# Fitting a nanobody to a site that mixes charge and grease

Burying a charged side chain costs it its water, so it usually needs a polar partner in return, while a hydrophobic patch needs a close fit. This site on a bacterial carboxypeptidase regulatory-like domain-containing protein posed both problems, with a lysine and an arginine near valines and a glycine-rich loop.

Target: MLVNTLRLFTLSATLFAALITSCAPKDAPVYRFKIKVVAINEDGEPIALQNATVRATAPVVNAIPDFEGRSGVDGIVRDADGNDIFQYGLPAVLQITAQKGGNPPVVFGCSYLKLVPDSTATVEIVVQPYVEGVSGC

Starting nanobody: EVQLVESGGGVVQPGGSLRLSCAASGFIDDDYFMSWVRQAPGKGPEWVSSIDYDSTLKMYADSVKGRFTISRDNSKNTLYLQMNSLRPEDTALYYCAKDPLGNPELDRSSQGTLVTVSS

Folding the sequences together gives this model.
Amino acid sequence: MLVNTLRLFTLSATLFAALITSCAPKDAPVYRFKIKVVAINEDGEPIALQNATVRATAPVVNAIPDFEGRSGVDGIVRDADGNDIFQYGLPAVLQITAQKGGNPPVVFGCSYLKLVPDSTATVEIVVQPYVEGVSGC
Amino acid sequence: EVQLVESGGGVVQPGGSLRLSCAASGFIDDDYFMSWVRQAPGKGPEWVSSIDYDSTLKMYADSVKGRFTISRDNSKNTLYLQMNSLRPEDTALYYCAKDPLGNPELDRSSQGTLVTVSS
């Protein structure tokens, strides 16, 4: 009788502690993104494009006005510390441009990336030969 | 400022080969392409081929695919165009450029090298 009562109390306390710990997700969502740049070679195959300049543009009310990065040897954009996943504090659809060959570029690509809360949105930007007056978003 | 000097042009029979060189001096940024452009008598400039600094991407006009090969040697600051299976319609002044899609007069000042394909 007494032993069964103690087991019921301990089960209740364990269940109550589990419910308390599950009730506390308080932080605002974060929005992460990752970018890869590719080109299409002579044989029609995608290849990673290194040293492309990549810009991401978001609604201007925010703290990320100036994302600019360079693609690495694997085509992936990293910051100066080598991080390949970037964060944004708000929902957005980013306009992402990639270019190589200066101003005007020789190759250019543009894509839009919808940021997903508490997840990593990924995009592969395919660059094409730049055509003045035609290329753009 | 980049300065460009072309060489390797000449007279060759149809089906022959030539190798053009473009010696570059000055700083070359690692995000630029170098290009070959040609101008036949009485025609406007025609883009031929481009290569990026790290030789990752090579691009060719359809008229030269399979016959011409672009390459570069960054230790010599030199761009090359290997031209095989030459045709009379390849006759042109060939020059190299840093930005063939922009204003070429602003980006370089070069004489080019003349290629004549003739019997």
């Amino acid at each position: 009788m007494l032993v069964n009562t103690l087991r019921l109390f301990t089960l209740s306390a364990t269940l109550f502690a589990a419910l308390i710990t599950s009730c506390a997700p308080k932080d605002a969502p974060v929005y992460r993104f990752k970018i890869k740049v590719v080109a299409i070679n002579e044989d029609g195959e995608p290849i990673a494009l290194q040293n492309a300049t990549v810009r991401a543009t978001a609604p201007v009310v925010n703290a990320i006005p100036d994302f600019e990065g360079r693609s690495g040897v694997d085509g992936i954009v990293r910051d100066a510390d080598g991080n390949d996943i970037f964060q944004y504090g708000l929902p957005a659809v980013l306009q992402i441009t990639a270019q190589k060959g200066g101003n005007p570029p020789v190759v250019f690509g543009c894509s839009y990336l919808k940021l997903v809360p508490d997840s990593t949105a990924t995009v592969e930007i395919v660059v094409q030969p730049y055509v003045e007056g035609v290329s753009g978003c | 400022e980049v300065q460009l000097v072309e060489s390797g042009g000449g007279v060759v029979q149809p089906g022959g080969s030539l190798r053009l060189s473009c010696a570059a001096s000055g700083f070359i940024d690692d995000d630029y392409f170098m290009s070959w452009v040609r101008q036949a008598p009485g025609k406007g400039p025609e883009w031929v081929s481009s290569i990026d600094y790290d030789s990752t991407l090579k691009m060719y006009a359809d008229s030269v695919k399979g016959r011409f090969t672009i390459s570069r040697d960054n230790s010599k600051n030199t761009l090359y165009l290997q031209m095989n299976s030459l045709r009379p319609e390849d006759t042109a002044l060939y020059y190299c450029a840093k930005d063939p899609l922009g204003n070429p007069e602003l980006d370089r000042s070069s004489q080019g090298t003349l290629v004549t394909v003739s019997s």

Residues are numbered sequentially along each chain, not by an antibody scheme. Initially, nanobody Asp30 formed a salt bridge with target Arg70, while nanobody Asp52 and Asp54 paired with target Lys100. The nanobody's Phe33 lay against target Lys100, Gly101 and Val106.

All structures and outcomes were computed, not measured, with each effect judged by comparing predicted interfaces.

## 1. Ser55Gly

Ser55Gly was predicted to bind more tightly and became the current lead. Neither residue touched the target consistently, so contacts did not explain the gain.

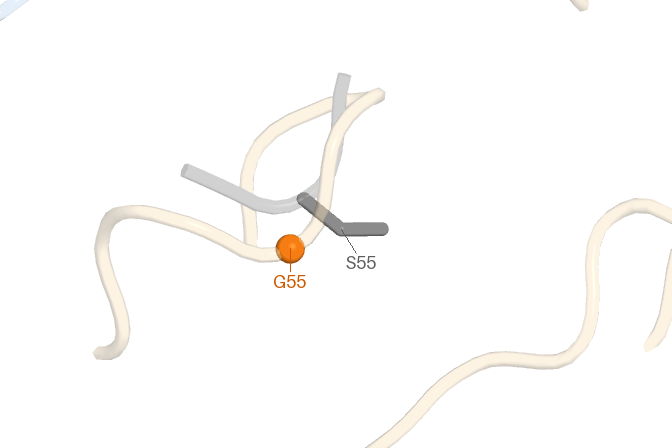
Ser55Gly, with the old side chain gray and the new orange; target residues, blue in other close-ups, are too distant to appear. Only one of the repeated predictions is pictured each time, with dashes for its possible hydrogen bonds; the text follows the consensus of the predictions, so the two can differ.

## 2. Ile28Thr/Leu101Met

Ile28Thr/Leu101Met left computed binding about level and was dropped. Nanobody position 28 had no steady contact either way, and methionine took over leucine's contact with target Val106. The pose shifted: nanobody Asp31 engaged target Asn51 and Lys100, but packing against target Gly101 and Gln50 was lost, perhaps cancelling any benefit.

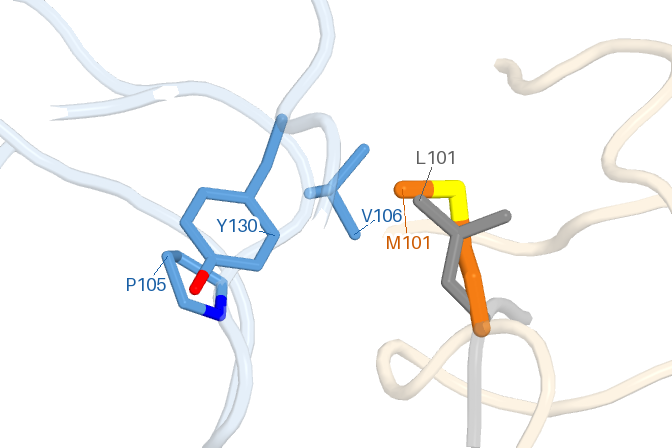
Leu101Met beside target Pro105, Val106 and Tyr130.

## 3. Leu57Tyr/Pro100Asn

With Leu57Tyr/Pro100Asn, predicted affinity hardly moved, and the lead stood. Tyrosine reached beyond target Ala39 to Ile47, Leu49 and Val107, whereas asparagine gave up proline's contact with target Val106. Nanobody Asp30 and Asp31 also gained polar contacts, yet the fuller interface brought no net advantage.

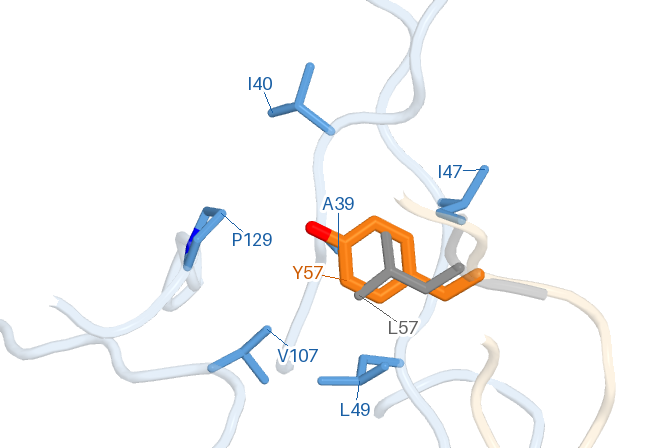
Leu57Tyr among target Ala39, Ile47, Leu49 and Val107.

## 4. Asp31Asn/Phe33His

Asp31Asn/Phe33His was predicted to bind far more weakly and was rejected. The aspartate had only grazed target Asn51 and Arg70, while the phenylalanine had rested on target Lys100, Gly101 and Val106. The variant could not be placed reliably. Polar histidine may have suited that surface poorly, but the swaps were not separated.

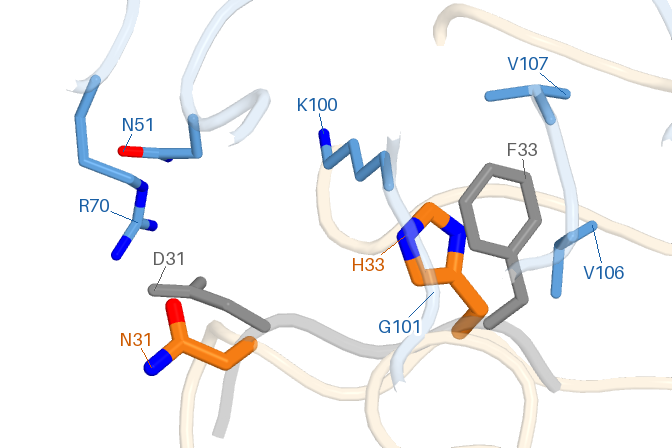
Asp31Asn/Phe33His laid onto the lead's pose, near target Asn51, Arg70, Lys100 and Val106.

## 5. Phe33Tyr

Phe33Tyr alone sent computed binding sharply down, so phenylalanine stayed. Adding just a hydroxyl to the ring that met target Lys100, Gly101 and Val106 left no trustworthy binding geometry. There may have been neither room nor a hydrogen-bond partner for it.

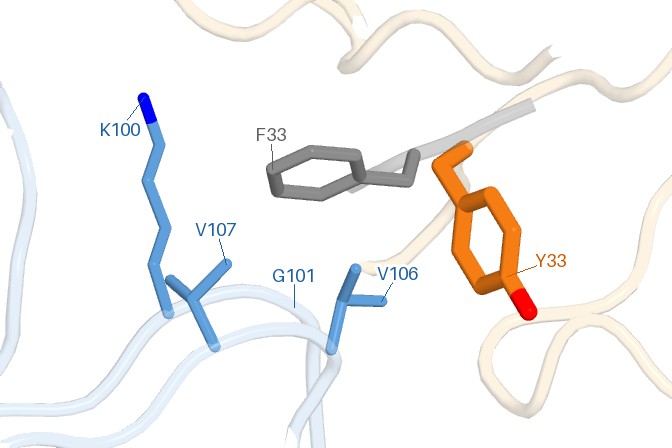
Phe33Tyr with target Lys100, Gly101, Val106 and Val107.

## 6. Phe33Glu/Leu101Tyr

Predicted affinity decreased steeply for Phe33Glu/Leu101Tyr, which was discarded. Both original side chains had leaned on target Val106, and the variant found no convincing orientation. A carboxylate is costly to bury against valine, though the bulkier tyrosine could also have contributed.

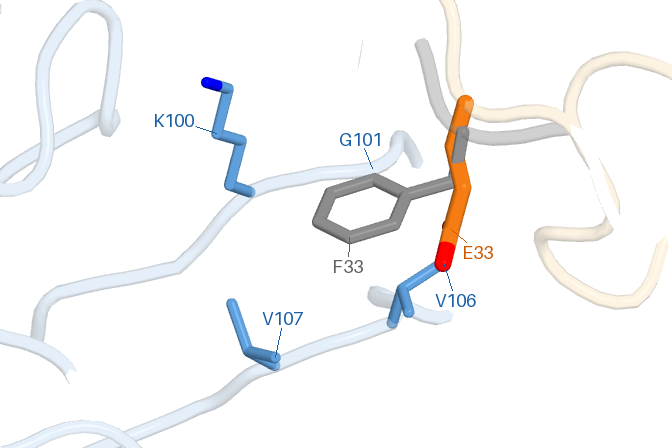
Phe33Glu overlaid on the lead's pose, with target Lys100, Gly101, Val106 and Val107.

## 7. Lys58Thr/Pro100Ala

Computed binding went up with Lys58Thr/Pro100Ala, and both swaps were carried forward. Threonine brushed target Glu42, where lysine had made no lasting contact, and alanine lost proline's contact with target Val106.

Elsewhere, nanobody Asp30 recovered its starting salt bridge with target Arg70, and nanobody Asp31 its backbone hydrogen bond with target Gly101. Nanobody Asp99 also settled against that glycine. Removing the rigid proline may have let the nanobody's loop fit more comfortably.

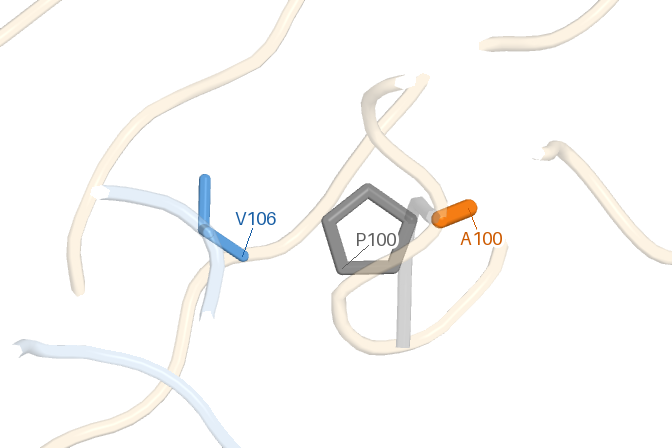
Pro100Ala next to target Val106.

## 8. Gly102Arg

Gly102Arg was predicted to bind about as well as the current lead and was not kept. Arginine, like glycine, found no steady partner, and nanobody Asp99 lost its packing against target Gly101 and Val106 at no evident cost.

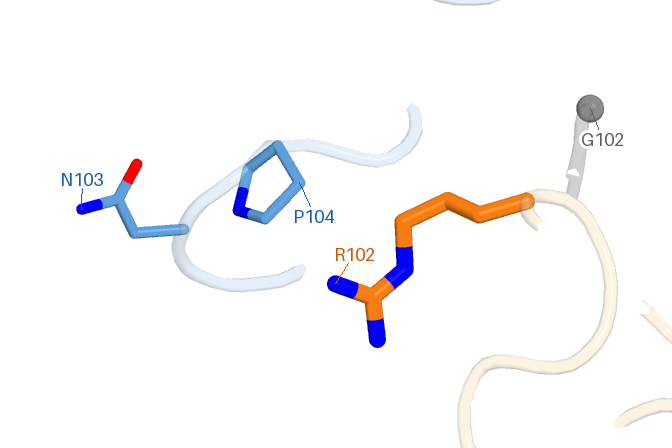
Gly102Arg near target Asn103 and Pro104.

## 9. Asp31Glu/Asp54Ser

Asp31Glu/Asp54Ser was predicted to bind much worse and was set aside. Glutamate kept the backbone hydrogen bond to target Gly101 but lost aspartate's packing and salt bridge with target Arg70. Nanobody Asp54 had lain against target Gln50, hydrogen-bonded to Asn51 and paired with Lys100; serine merely skimmed the glutamine. Losing salt bridges to both basic residues was a plausible cause, although neither swap was tested alone.

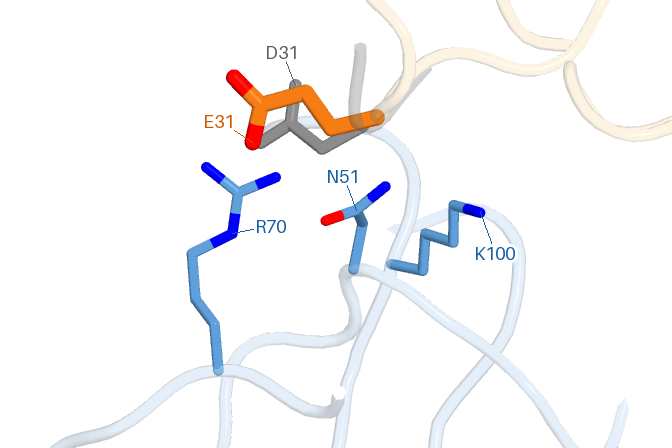
Asp31Glu with target Asn51, Arg70 and Lys100.

## 10. Phe33Tyr

Retried on the newer lead, Phe33Tyr lowered predicted affinity greatly and was again rejected. Phenylalanine had been touching target Lys100, Val106 and Val107, while tyrosine gave no dependable pose. The intervening swaps had apparently made the hydroxyl no easier to accommodate.

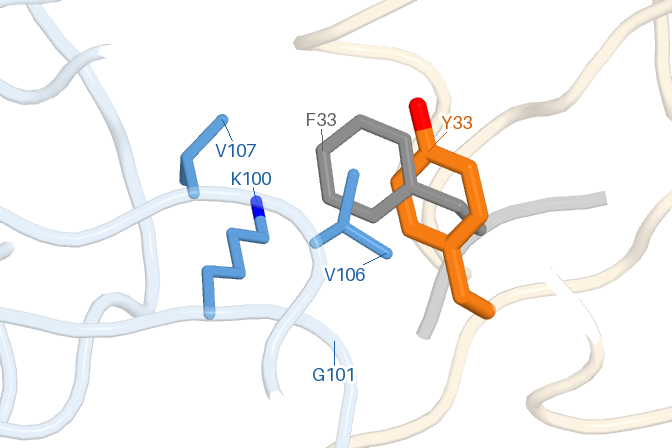
Phe33Tyr beside target Lys100, Gly101, Val106 and Val107.

## 11. Asp31Asn/Asp99Glu

Computed binding went down with Asp31Asn/Asp99Glu, so both aspartates stayed. Asparagine preserved contact with target Arg70 and Gly101 and added a hydrogen bond to the backbone of target Asn51, but being neutral, it lost the salt bridge.

Nanobody Asp99 had sat against target Gly101 and Val106 and hydrogen-bonded to the backbone of target Gly102. The longer glutamate made only glancing contacts there. Lost charge, excess length or both could have been responsible.

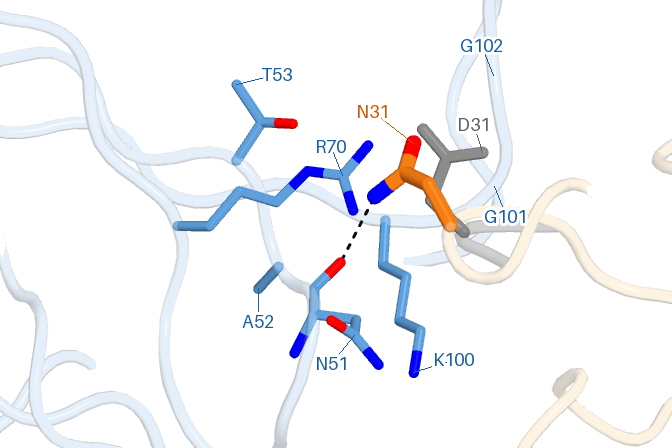
Asp31Asn among target Asn51, Arg70, Lys100 and Gly101.

## 12. Phe33Leu/Asp99Ser

Phe33Leu/Asp99Ser brought a large decrease in predicted affinity and was dropped. The lead's ring had covered target Lys100, Val106 and Val107, and its aspartate had held the target's glycine loop, but the variant's placement was uncertain. Both replacements were smaller and may have fallen short of those partners.

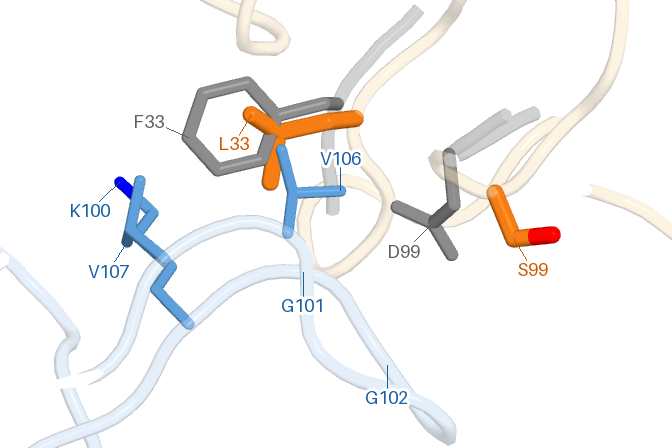
Phe33Leu/Asp99Ser with target Lys100, Gly101, Gly102, Val106 and Val107.

## 13. Thr58Lys

The reversal Thr58Lys left computed binding essentially unchanged, and the lead kept threonine. Only a faint contact with target Glu42 disappeared. This pointed to Pro100Ala as the useful half of variant 7.

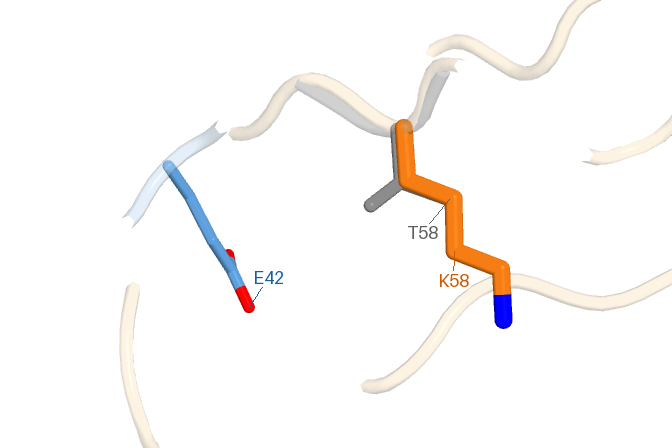
Thr58Lys near target Glu42.

## 14. Leu57Thr/Thr58Glu

Leu57Thr/Thr58Glu was predicted to bind far worse and went no further. Leucine had rested on target Ala39 and the old threonine had grazed target Glu42, but no reliable complex emerged for the variant. It may have suffered from a smaller hydrophobic surface, repulsion between glutamates, or both.

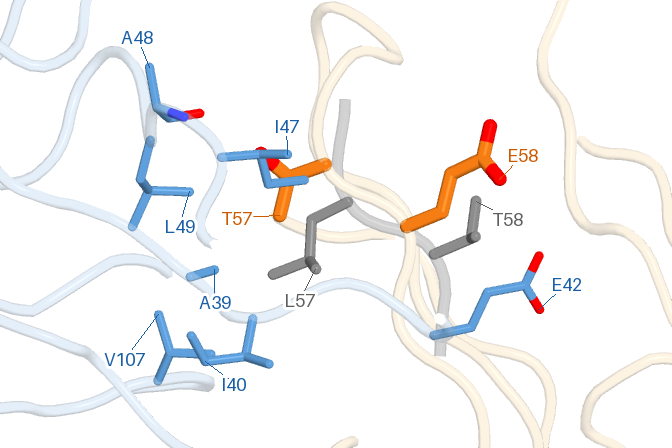
Leu57Thr/Thr58Glu beside target Ala39, Glu42, Ile47 and Leu49.

## 15. Met34Leu/Gly102Arg

Predicted affinity increased with Met34Leu/Gly102Arg, making it the current lead. Nanobody position 34 had no steady contact before or after, and arginine added only a light touch on target Tyr130. Since Gly102Arg alone had been neutral, leucine may have helped indirectly, by itself or together with arginine. The contacts did not show how.

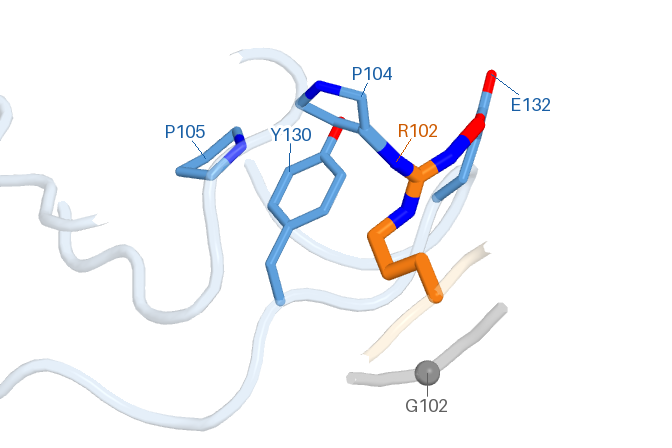
Gly102Arg with target Pro104, Pro105, Tyr130 and Glu132.

## 16. Arg102Gly/Leu106Ser

Arg102Gly/Leu106Ser made little difference to computed binding, so the lead was retained. The light touch on target Tyr130 vanished, and nanobody position 106 had no lasting partner in either form. Unless the swaps offset each other, arginine contributed little.

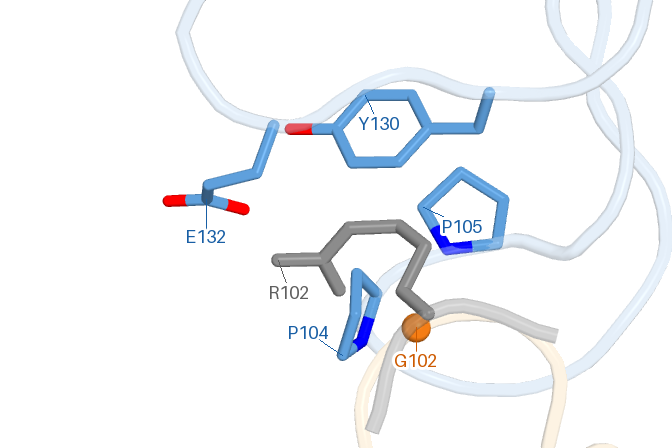
Arg102Gly near target Pro104, Pro105, Tyr130 and Glu132.

## 17. Phe33Ile/Arg102His

Phe33Ile/Arg102His was predicted to bind much more weakly and was rejected. Isoleucine still met target Lys100 and Val106 but missed Gly101 and Val107. Histidine lay against target Pro104 instead of brushing Tyr130, and nanobody Asp99 lost its hydrogen bond to target Gly102. With arginine apparently dispensable, losing the broad, flat ring was the likelier cause.

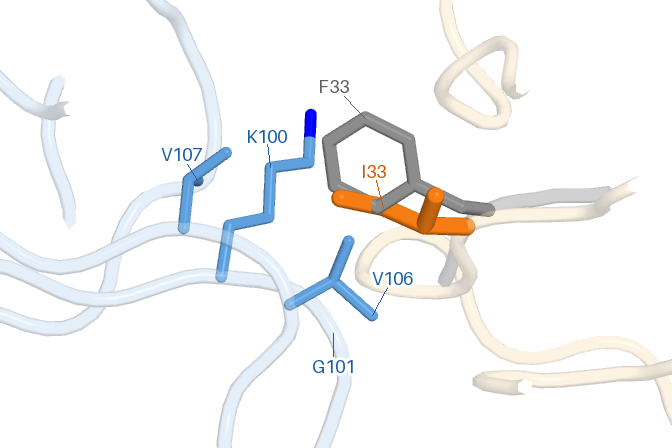
Phe33Ile with target Lys100, Gly101, Val106 and Val107.

## 18. Leu101Pro/Arg102Gly

With Leu101Pro/Arg102Gly, computed binding went down and the lead stood. Proline kept leucine's contact with target Val106 but not Pro129, glycine gave up target Tyr130, and nanobody Asp99 again lost its hydrogen bond. Given variant 16, suspicion fell on proline, which may have distorted the loop.

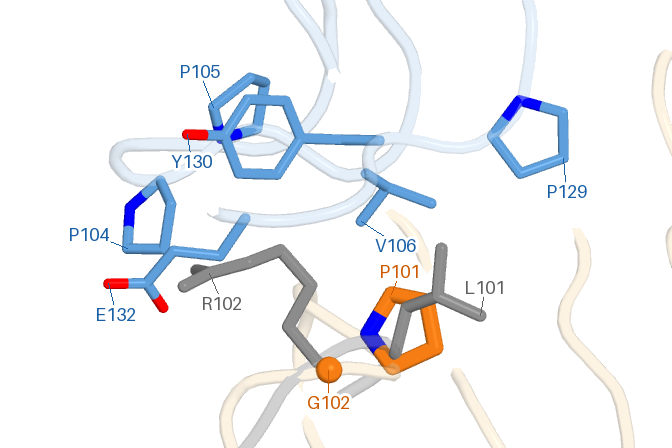
Leu101Pro/Arg102Gly beside target Val106, Pro129 and Tyr130.

## The final design and what this target wants

The best design was variant 15, carrying Met34Leu, Ser55Gly, Lys58Thr, Pro100Ala and Gly102Arg. It was predicted to bind far more tightly than the start, with moderate confidence in its modelled interface.

Final nanobody: EVQLVESGGGVVQPGGSLRLSCAASGFIDDDYFLSWVRQAPGKGPEWVSSIDYDGTLTMYADSVKGRFTISRDNSKNTLYLQMNSLRPEDTALYYCAKDALRNPELDRSSQGTLVTVSS

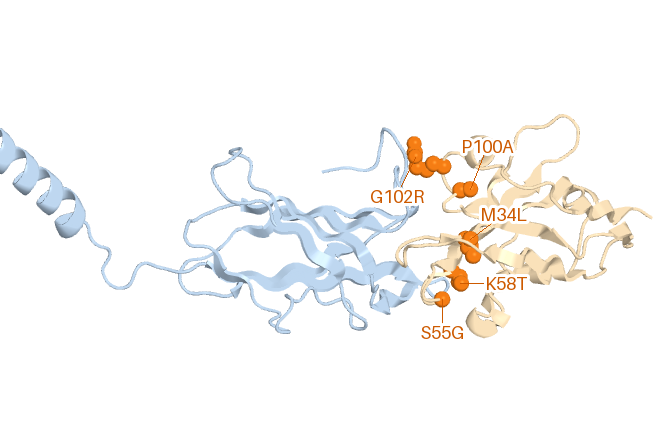
The final complex, with the target pale blue, the nanobody pale orange and side chains that differ from the start as orange spheres.

The predictions favor phenylalanine at nanobody position 33, spread across target Lys100, Gly101, Val106 and Val107. Every variant replacing it fared far worse, although only tyrosine was tested alone. Around it, they favor short acidic side chains: nanobody Asp30 and Asp31 near target Arg70, nanobody Asp52 and Asp54 at target Lys100, and nanobody Asp99 against the target's glycine loop.

They also favor sizeable hydrophobic residues on the flanks: leucine or tyrosine at nanobody position 57, facing target Ala39 and Leu49, and leucine or methionine at 101, facing target Val106. They argue against proline at nanobody positions 100 and 101 and, on the evidence of paired swaps, against neutralizing or lengthening the aspartates. The predicted gains came from leaving the main contacts intact and changing their neighbors.